# Reading a Binder Interface, Edit by Edit

The target is a plasmid stabilization system protein from Spirochaetales, possibly a single domain of it. Its site mixes basic residues (K9, R10, R12, K59, R73, R82, R85) with aromatic and greasy ones (L8, Y60, F75, Y84, L97). The binder is an 89-residue minibinder. Every structure and outcome here is a computed prediction, not an assay result.

Target sequence: MAYEVKLLKRSRIDIDEICQYKSQFYPGTVDRFLDKLEKELNSIADNPFICPEYYGNKKYHRLLVQDYLVFYRIFETAKTVRVYRILNGKRDIPAILS

Starting binder sequence: NNEFYDALQNGGFDNDEDIEDAYYYFVDHNSDEFGVDPDNPEMVRRFKRRFIRFMRQAKREGMSPEEIQRRAIEMFREFAREYKAEQNQ

A model of the two together, with the target as the first chain:
């Protein structure tokens, strides 16, 4: 039974910011990121437990998409995965998600 | 600042979908302190409804972000105390 994946508002803003950043590079850079993101989100919809817990705050799981980490929580009763943030993996993540 | 407060300052919770997202950011930030699980069906039925109703009223009245946060935290603290007291009967 697949989970419903919901992108919370801040994570949708994160995506817009990432796409704006990538739009200054080669044509198709944004499309490749979005295609990869969609593929990986579909994978966690099938089984959200395949990605490891975030060591810095174990209520989150983390999914790697290119240079970015997708932080999500699993709501088993609701059969829903909620994506809270999508952040550059080279940033100081503990300061943002603590 | 947390994602809930940041959105309040930027006017980001303008429709019912955004208000529902705000609920999840709000409880994620606050529920650990009060030991309440946001996936709990009773909490979702009881407090989420109160939170959404409050947020709609706050939007209609043009309530400031600071007052919204203060009142939401007060509502959550009251609910958490009631909920915990019921669990310890």
């Amino acid at each position: 039974m697949a989970y419903e994946v919901k992108l919370l508002k801040r994570s949708r803003i994160d995506i817009d910011e990432i796409c704006q950043y990538k739009s200054q590079f080669y044509p198709g850079t944004v499309d490749r990121f979005l295609d990869k993101l969609e593929k990986e989100l579909n994978s966690i919809a099938d089984n959200p437990f395949i990605c490891p817990e975030y060591y810095g705050n174990k209520k989150y799981h983390r999914l790697l998409v290119q240079d970015y980490l997708v932080f999500y929580r699993i709501f088993e009763t609701a059969k829903t995965v909620r994506v809270y943030r999508i952040l550059n993996g080279k940033r100081d993540i503990p300061a943002i998600l603590s | 600042n947390n994602e809930f407060y940041d959105a309040l300052q930027n006017g980001g919770f303008d429709n019912d979908e955004d208000i529902e997202d705000a609920y999840y950011y709000f409880v994620d930030h606050n529920s650990d302190e009060f030991g309440v699980d946001p996936d709990n069906p009773e909490m979702v039925r009881r407090f989420k409804r109160r939170f959404i109703r409050f947020m709609r009223q706050a939007k209609r009245e043009g309530m400031s972000p600071e007052e919204i946060q203060r009142r939401a935290i007060e509502m959550f603290r009251e609910f958490a105390r009631e909920y915990k007291a019921e669990q310890n009967q």

In the starting model, binder helix 2 supplies most of the contacts. D18, D21, D28 and D32 form salt bridges with basic target residues, while Y24 and Y25 combine packing with hydrogen bonds. E3 on helix 1 pairs with target R85, and D39 and P41 reach target T77. This design is the first parent; an edit is carried forward only if it is predicted to improve on the parent.

## K to R at position 59

Binder K59 sits on helix 3 and has no steady contact with the target. What happens when it becomes R?

The edit is predicted to be neutral, so the parent stays. R59 finds no steady target contact either. Both side chains are long and positively charged, which probably explains why so little changes.

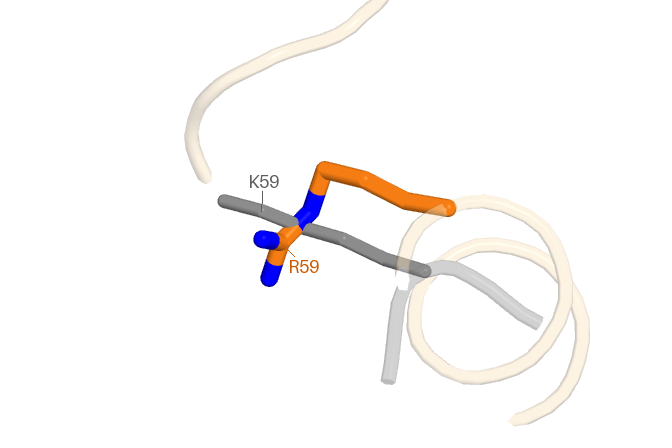
K to R at binder position 59, with the old side chain gray, the new one orange and any target residues blue; none is close enough to be drawn. Throughout, dashed lines are the polar contacts of just the one model drawn; the text goes by what most predictions agree on, which may be fewer bonds.

## D to V at position 39

Binder D39 lies in a loop, packing on target F75 and T77 and hydrogen bonding to T77 and to the backbone of E76 and T77. Can V take its place?

The calculation strongly disfavors it, and the parent is kept. The model no longer settles on a reliable binding pose. V is nonpolar and cannot replace the side-chain hydrogen bonds of D, a likely reason for the drop.

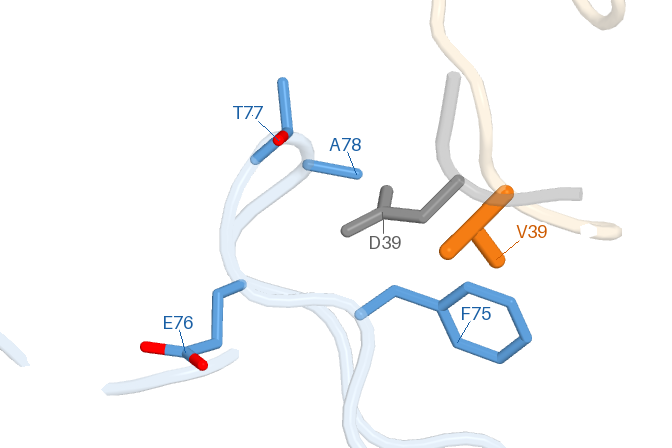
D to V at binder position 39, laid onto the earlier design's pose, with target F75, E76, T77 and A78.

## D to Q at position 28

On helix 2, binder D28 forms salt bridges with target K59 and R73, hydrogen bonds to Y60 and packs on Y84. Its backbone also hydrogen bonds to K59. Would the uncharged Q do as well?

It does better: predicted affinity rises, and Q28 joins the parent. The salt bridges and the Y60 hydrogen bond go, but the backbone bond to K59 stays. Q28 hydrogen bonds to R73 and packs on Y60 and Y84, while Y25 gains a hydrogen bond to the backbone of S11. Perhaps a longer, neutral polar side chain suits this mix of basic and aromatic residues.

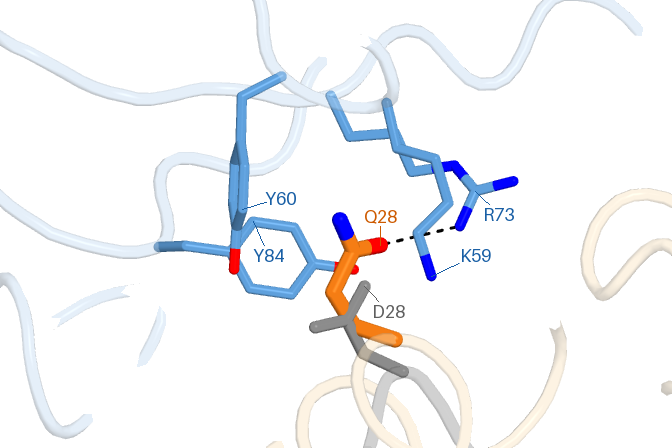
D to Q at binder position 28, with target K59, Y60, R73 and Y84.

## A to L at position 7

Binder A7 is on helix 1, without steady target contact. Does a larger greasy side chain help here?

By the model, the edited design is much less likely to bind, so the parent is unchanged. L7 touches nothing on the target, yet the whole pose shifts. E3 no longer packs on R85, D18 loses its salt bridge with R12, and Y24 stops packing on F75. The added bulk may disturb the way the binder sits.

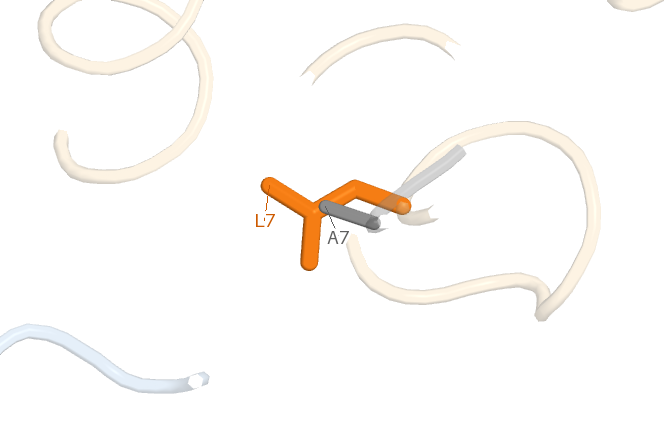
A to L at binder position 7; no target residue is close enough to be drawn.

## D to E at position 21

Binder D21, on helix 2, packs on target L8 and K9, hydrogen bonds to the backbone of K9 and forms a salt bridge with R12. E carries the same charge on a longer side chain. Is it an equal substitute?

Far from it: the edit is computed to be highly unfavorable, and the parent stands. No dependable pose remains. Since the charge is unchanged, the extra length is the likelier problem.

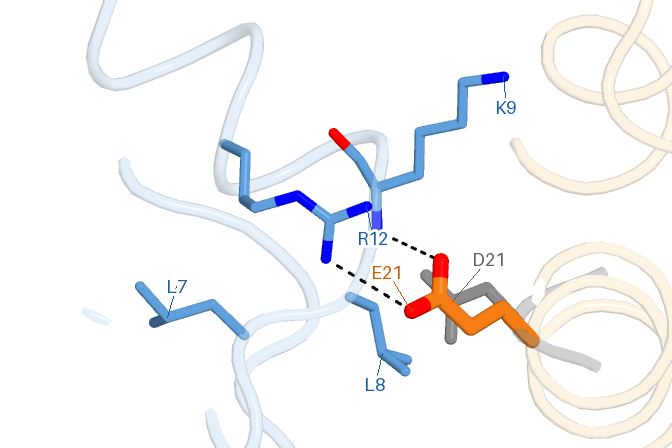
D to E at binder position 21, with target L7, L8, K9 and R12.

## N to L at position 2

Binder N2 is in the loop before helix 1 and makes no steady target contact. What does a greasy L do there?

Predicted affinity falls, and the parent remains. L2 gains no steady contact of its own. Elsewhere, Y25 loses its hydrogen bond to the backbone of S11, and P38 no longer packs on F75. The contacts do not show how position 2 causes these losses.

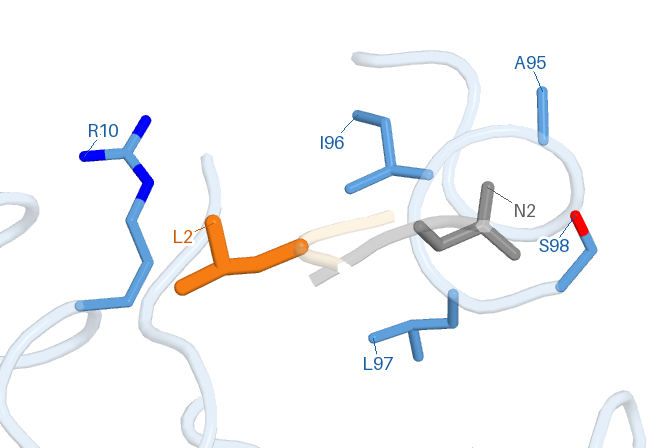
N to L at binder position 2, with target R10, A95, I96, L97 and S98.

## G to D at position 12

Binder G12, in a loop, only grazes target K9. Could an acidic D gain from that basic neighbor?

The edit is predicted to be severely damaging, and the parent is retained. Opposite charges might suggest a salt bridge, but the model gives no trustworthy pose in which to see one. This loop may simply have little tolerance for a side chain larger than that of G.

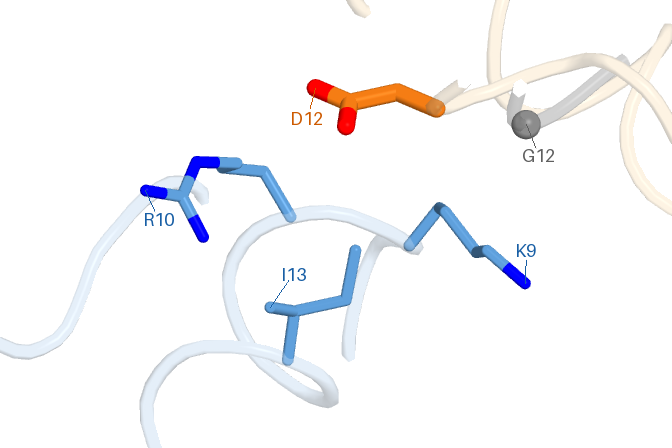
G to D at binder position 12, laid onto the earlier design's pose, with target K9, R10 and I13.

## A to L at position 22

Binder A22 sits on helix 2, between the contact residues D21 and Y24, but has no steady target contact itself. What does L change?

This edit is favored by the calculation and enters the parent. L22 does not touch the target steadily, but contacts elsewhere rearrange. E3 hydrogen bonds to Y60 instead of packing on R85, and D6 forms salt bridges with R10 and R85. D18 loses its salt bridge with R12, and P38 its packing on F75. The greasier side chain may help the binder's own packing, though the contacts cannot confirm that.

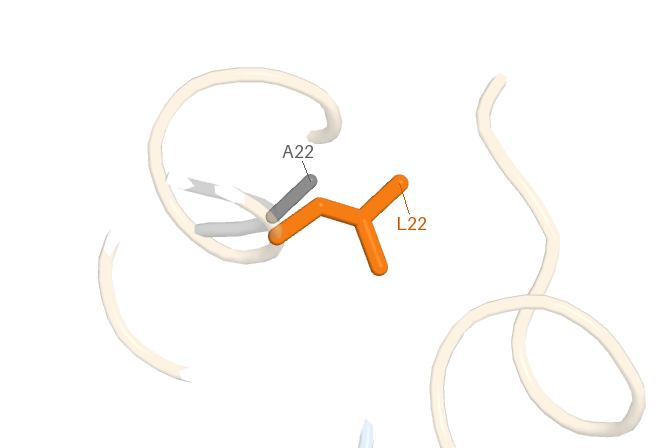
A to L at binder position 22; no target residue is close enough to be drawn.

## R to E at position 49

Binder R49 is on helix 3, with no steady target contact. Does reversing its charge matter?

It matters a great deal: the model finds the edited design far less likely to bind, and the parent holds. No reliable pose survives. The target contacts do not explain this; the reversed charge may upset the binder itself.

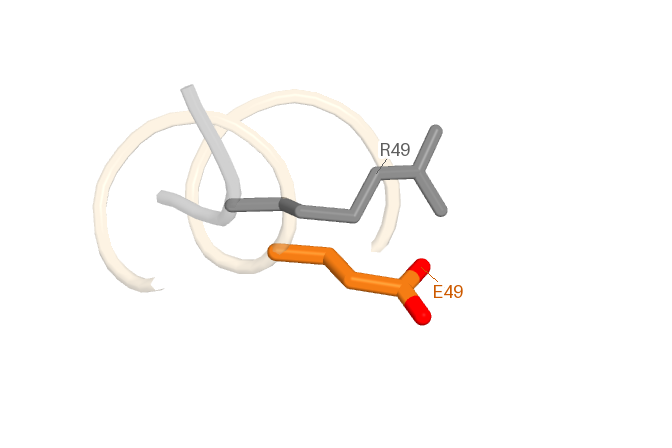
R to E at binder position 49; no target residue is close enough to be drawn.

## G to I at position 11

Near the end of helix 1, binder G11 makes a backbone hydrogen bond to target K9. Is there room for the bulky, greasy I?

Apparently not, as the edit is strongly disfavored and the parent is kept. The model loses its confident pose. I is much larger than G, so crowding beside K9 is a reasonable suspicion.

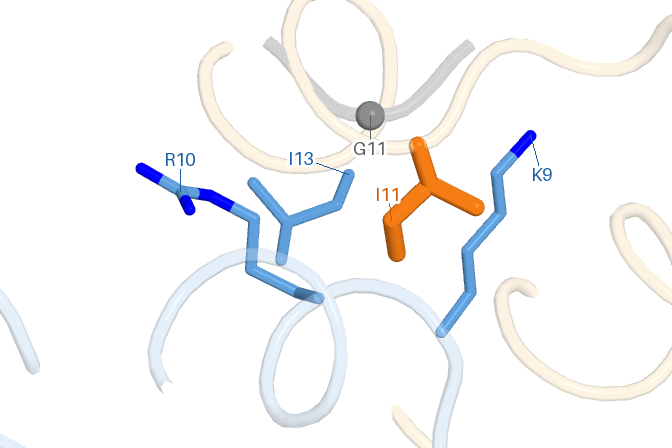
G to I at binder position 11, laid onto the earlier design's pose, with target K9, R10 and I13.

## E to M at position 3

Binder E3 on helix 1 now hydrogen bonds to target Y60 and packs on Y60 and L97. Can M, similar in length but uncharged, stand in?

Predicted affinity falls sharply, leaving the parent as it was. The pose can no longer be trusted. M can pack against greasy neighbors but lacks the acidic group of E, which is probably what is missed.

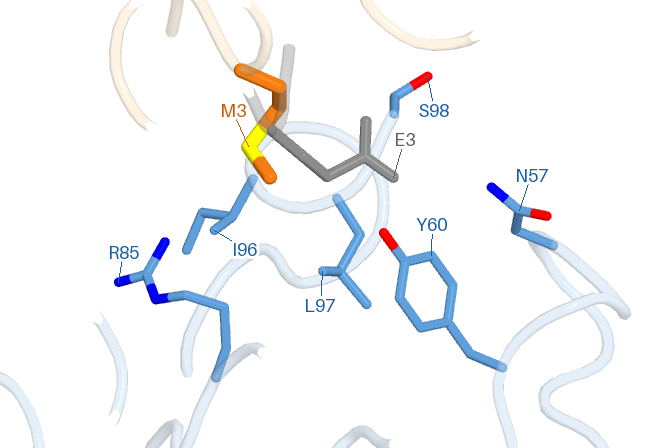
E to M at binder position 3, with target N57, Y60, R85, I96, L97 and S98.

## N to F at position 30

Binder N30 is on helix 2 and has no steady target contact. What follows from a large aromatic side chain here?

The edit is predicted to be advantageous, and F30 becomes part of the parent. It makes no steady target contact. P38 again packs on F75, while D32 stops packing on K59. That exchange is too small to explain the gain; better packing within the binder is possible but not shown.

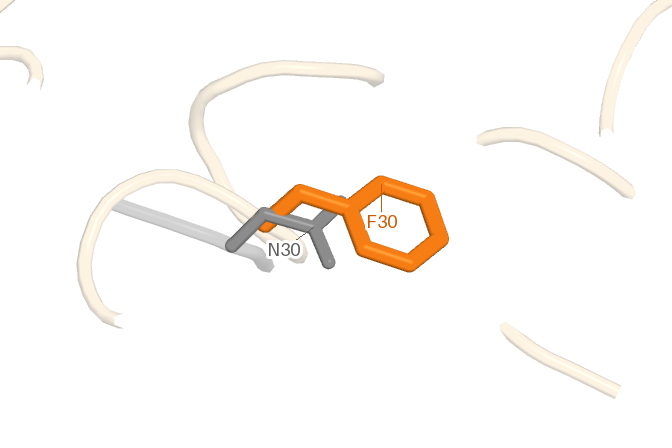
N to F at binder position 30; no target residue is close enough to be drawn.

## G to Q at position 11

Back at binder G11, with its backbone hydrogen bond to target K9, would the polar Q be accepted?

It is computed to be unfavorable, so the parent stays. Q11 keeps the backbone bond, packs on K9 and adds a hydrogen bond to the backbone of R10. More contacts, then, do not mean a better prediction; the cost may lie in fitting a larger side chain.

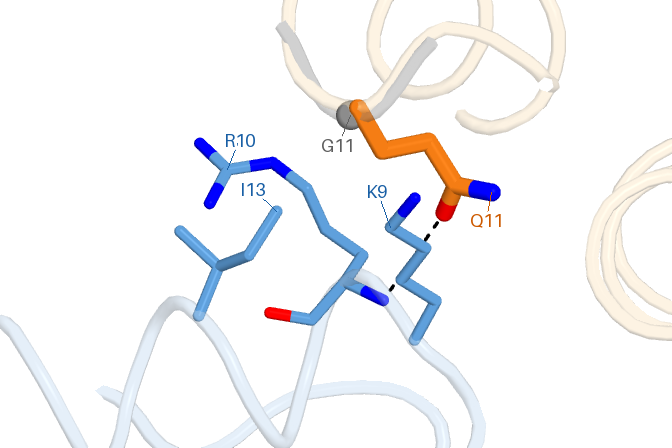
G to Q at binder position 11, with target K9, R10 and I13.

## Q to V at position 28

In the parent, binder Q28 hydrogen bonds to target R73 and Y84, packs on K59, Y60, R73 and Y84, and keeps its backbone bond to K59. Is packing alone enough, as V would offer?

The model says no, and by a wide margin, so Q28 remains. V28 packs only on R73 and Y84, and the hydrogen bonds are gone, including the backbone one. Y24 gains packing on L8, which evidently does not compensate. The loss of a polar side chain is the likely cause.

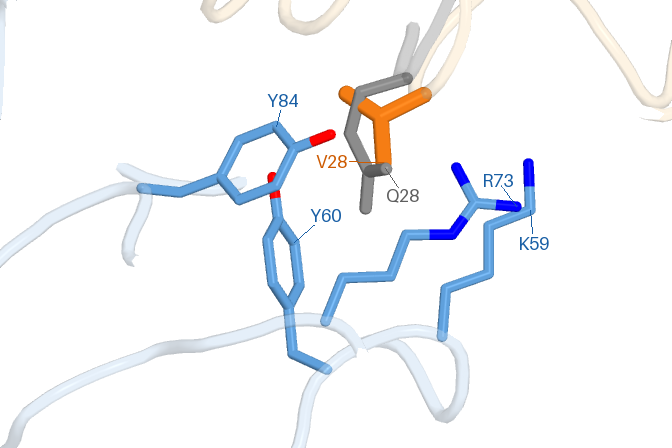
Q to V at binder position 28, with target K59, Y60, R73 and Y84.

## G to N at position 11

N is smaller than Q but still polar. Does it fit better at binder position 11?

This trial is predicted to be badly damaging, and the parent is unchanged. N11 packs on K9, R10 and I13, but the backbone hydrogen bond to K9 disappears. D6 loses its salt bridges with R10 and R85, and Y25 its bond to the backbone of S11. Again, any side chain larger than that of G seems costly here.

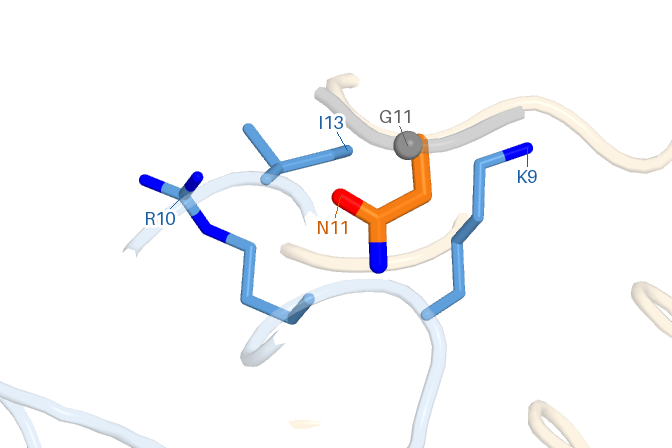
G to N at binder position 11, with target K9, R10 and I13.

## E to A at position 3

Binder E3 hydrogen bonds to target Y60 and packs on L97. What if its side chain is cut back to A?

The calculation disfavors this heavily, and E3 stays in the parent. A3 has no steady target contact, and the pose shifts. A short, nonpolar side chain cannot replace the hydrogen bond, which fits the result.

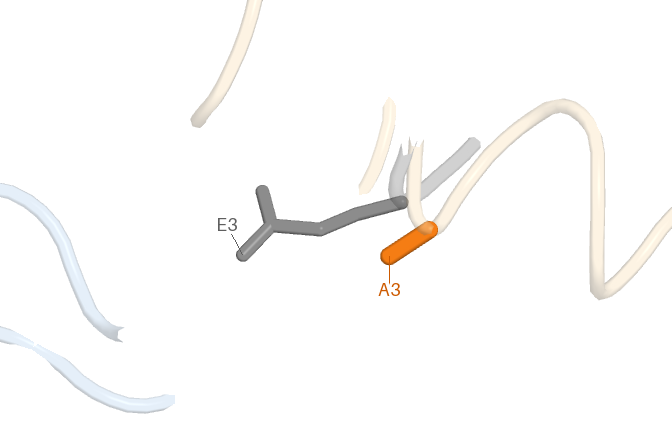
E to A at binder position 3, with the old binder laid onto the new pose; no target residue is close enough to be drawn.

## Y to F at position 24

Binder Y24, on helix 2, packs on target F75 and R82 and hydrogen bonds to R82. F keeps the aromatic ring but drops the hydroxyl. Is the ring enough?

By the model it is not: binding becomes much less likely, and the parent is kept. No confident pose is left. The missing hydroxyl, and with it the hydrogen bond to R82, is the natural suspect.

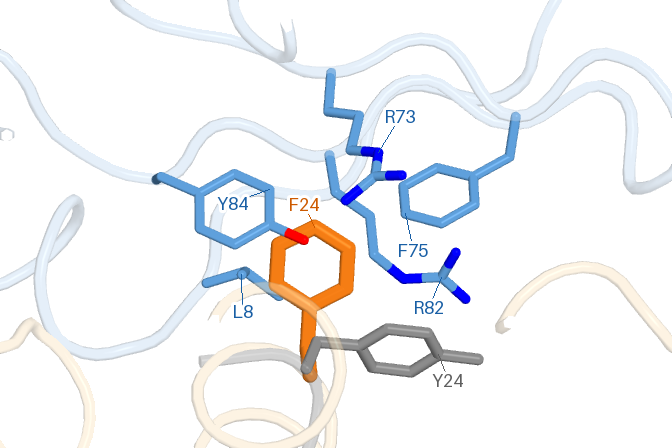
Y to F at binder position 24, laid onto the earlier design's pose, with target L8, R73, F75, R82 and Y84.

## E to F at position 3

Could a large aromatic F succeed at binder position 3 by packing widely?

The edit is predicted to be unfavorable, and the parent stands. F3 packs on Y60, Y84, R85 and L97, and its backbone hydrogen bonds to the backbone of S98. Even so, the side chain's hydrogen bond to Y60 is gone, and the broader packing does not make up for losing the acidic group.

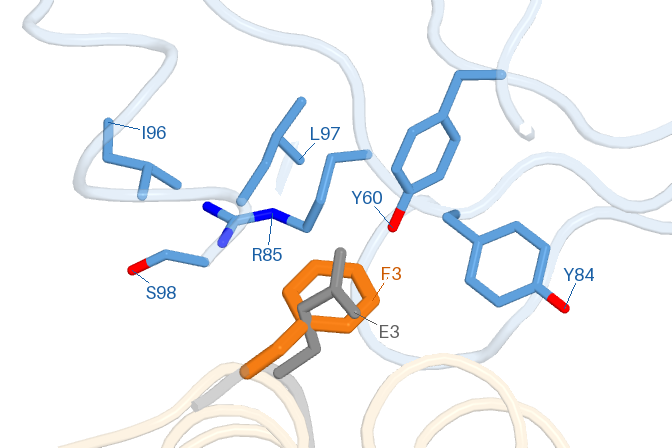
E to F at binder position 3, with target Y60, Y84, R85, I96, L97 and S98.

## The resulting design

The overall best is the parent carrying Q28, L22 and F30. It is predicted to be far better than the starting design, with a confident interface.

Final binder sequence: NNEFYDALQNGGFDNDEDIEDLYYYFVQHFSDEFGVDPDNPEMVRRFKRRFIRFMRQAKREGMSPEEIQRRAIEMFREFAREYKAEQNQ

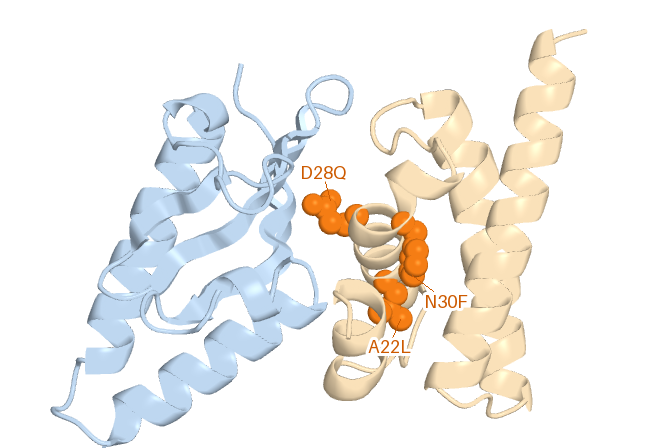
The whole final complex, with the target pale blue, the binder pale orange and the side chains that differ from the start as orange spheres.

## What this target wants from a binder

The predictions favor acidic side chains facing the basic patch. E3 outranks M, A and F, and D21 outranks even E, so length can matter as much as charge. D6, D18 and D32 also form salt bridges in the final model, although no trial tests them directly.

Charge is not always the answer. At position 28, between K59, R73 and the tyrosines Y60 and Y84, neutral polar Q is favored over both D and V. Y24 appears to need its hydroxyl as well as its ring, and D39 is favored over V beside F75 and T77. Y25 bonds to the backbone of R10, S11 and Y84, but is itself untested.

Near K9, the predictions favor keeping G at positions 11 and 12. Every larger side chain tried there scores worse, even when it adds contacts.

Positions away from the target count too. L22 and F30 are favored without steady target contact, while L2, L7 and E49 are disfavored, and the contacts do not fully explain why. The predictions therefore advise against trading polar contacts for greasy ones, crowding the glycines, or assuming that a residue off the interface is free to change.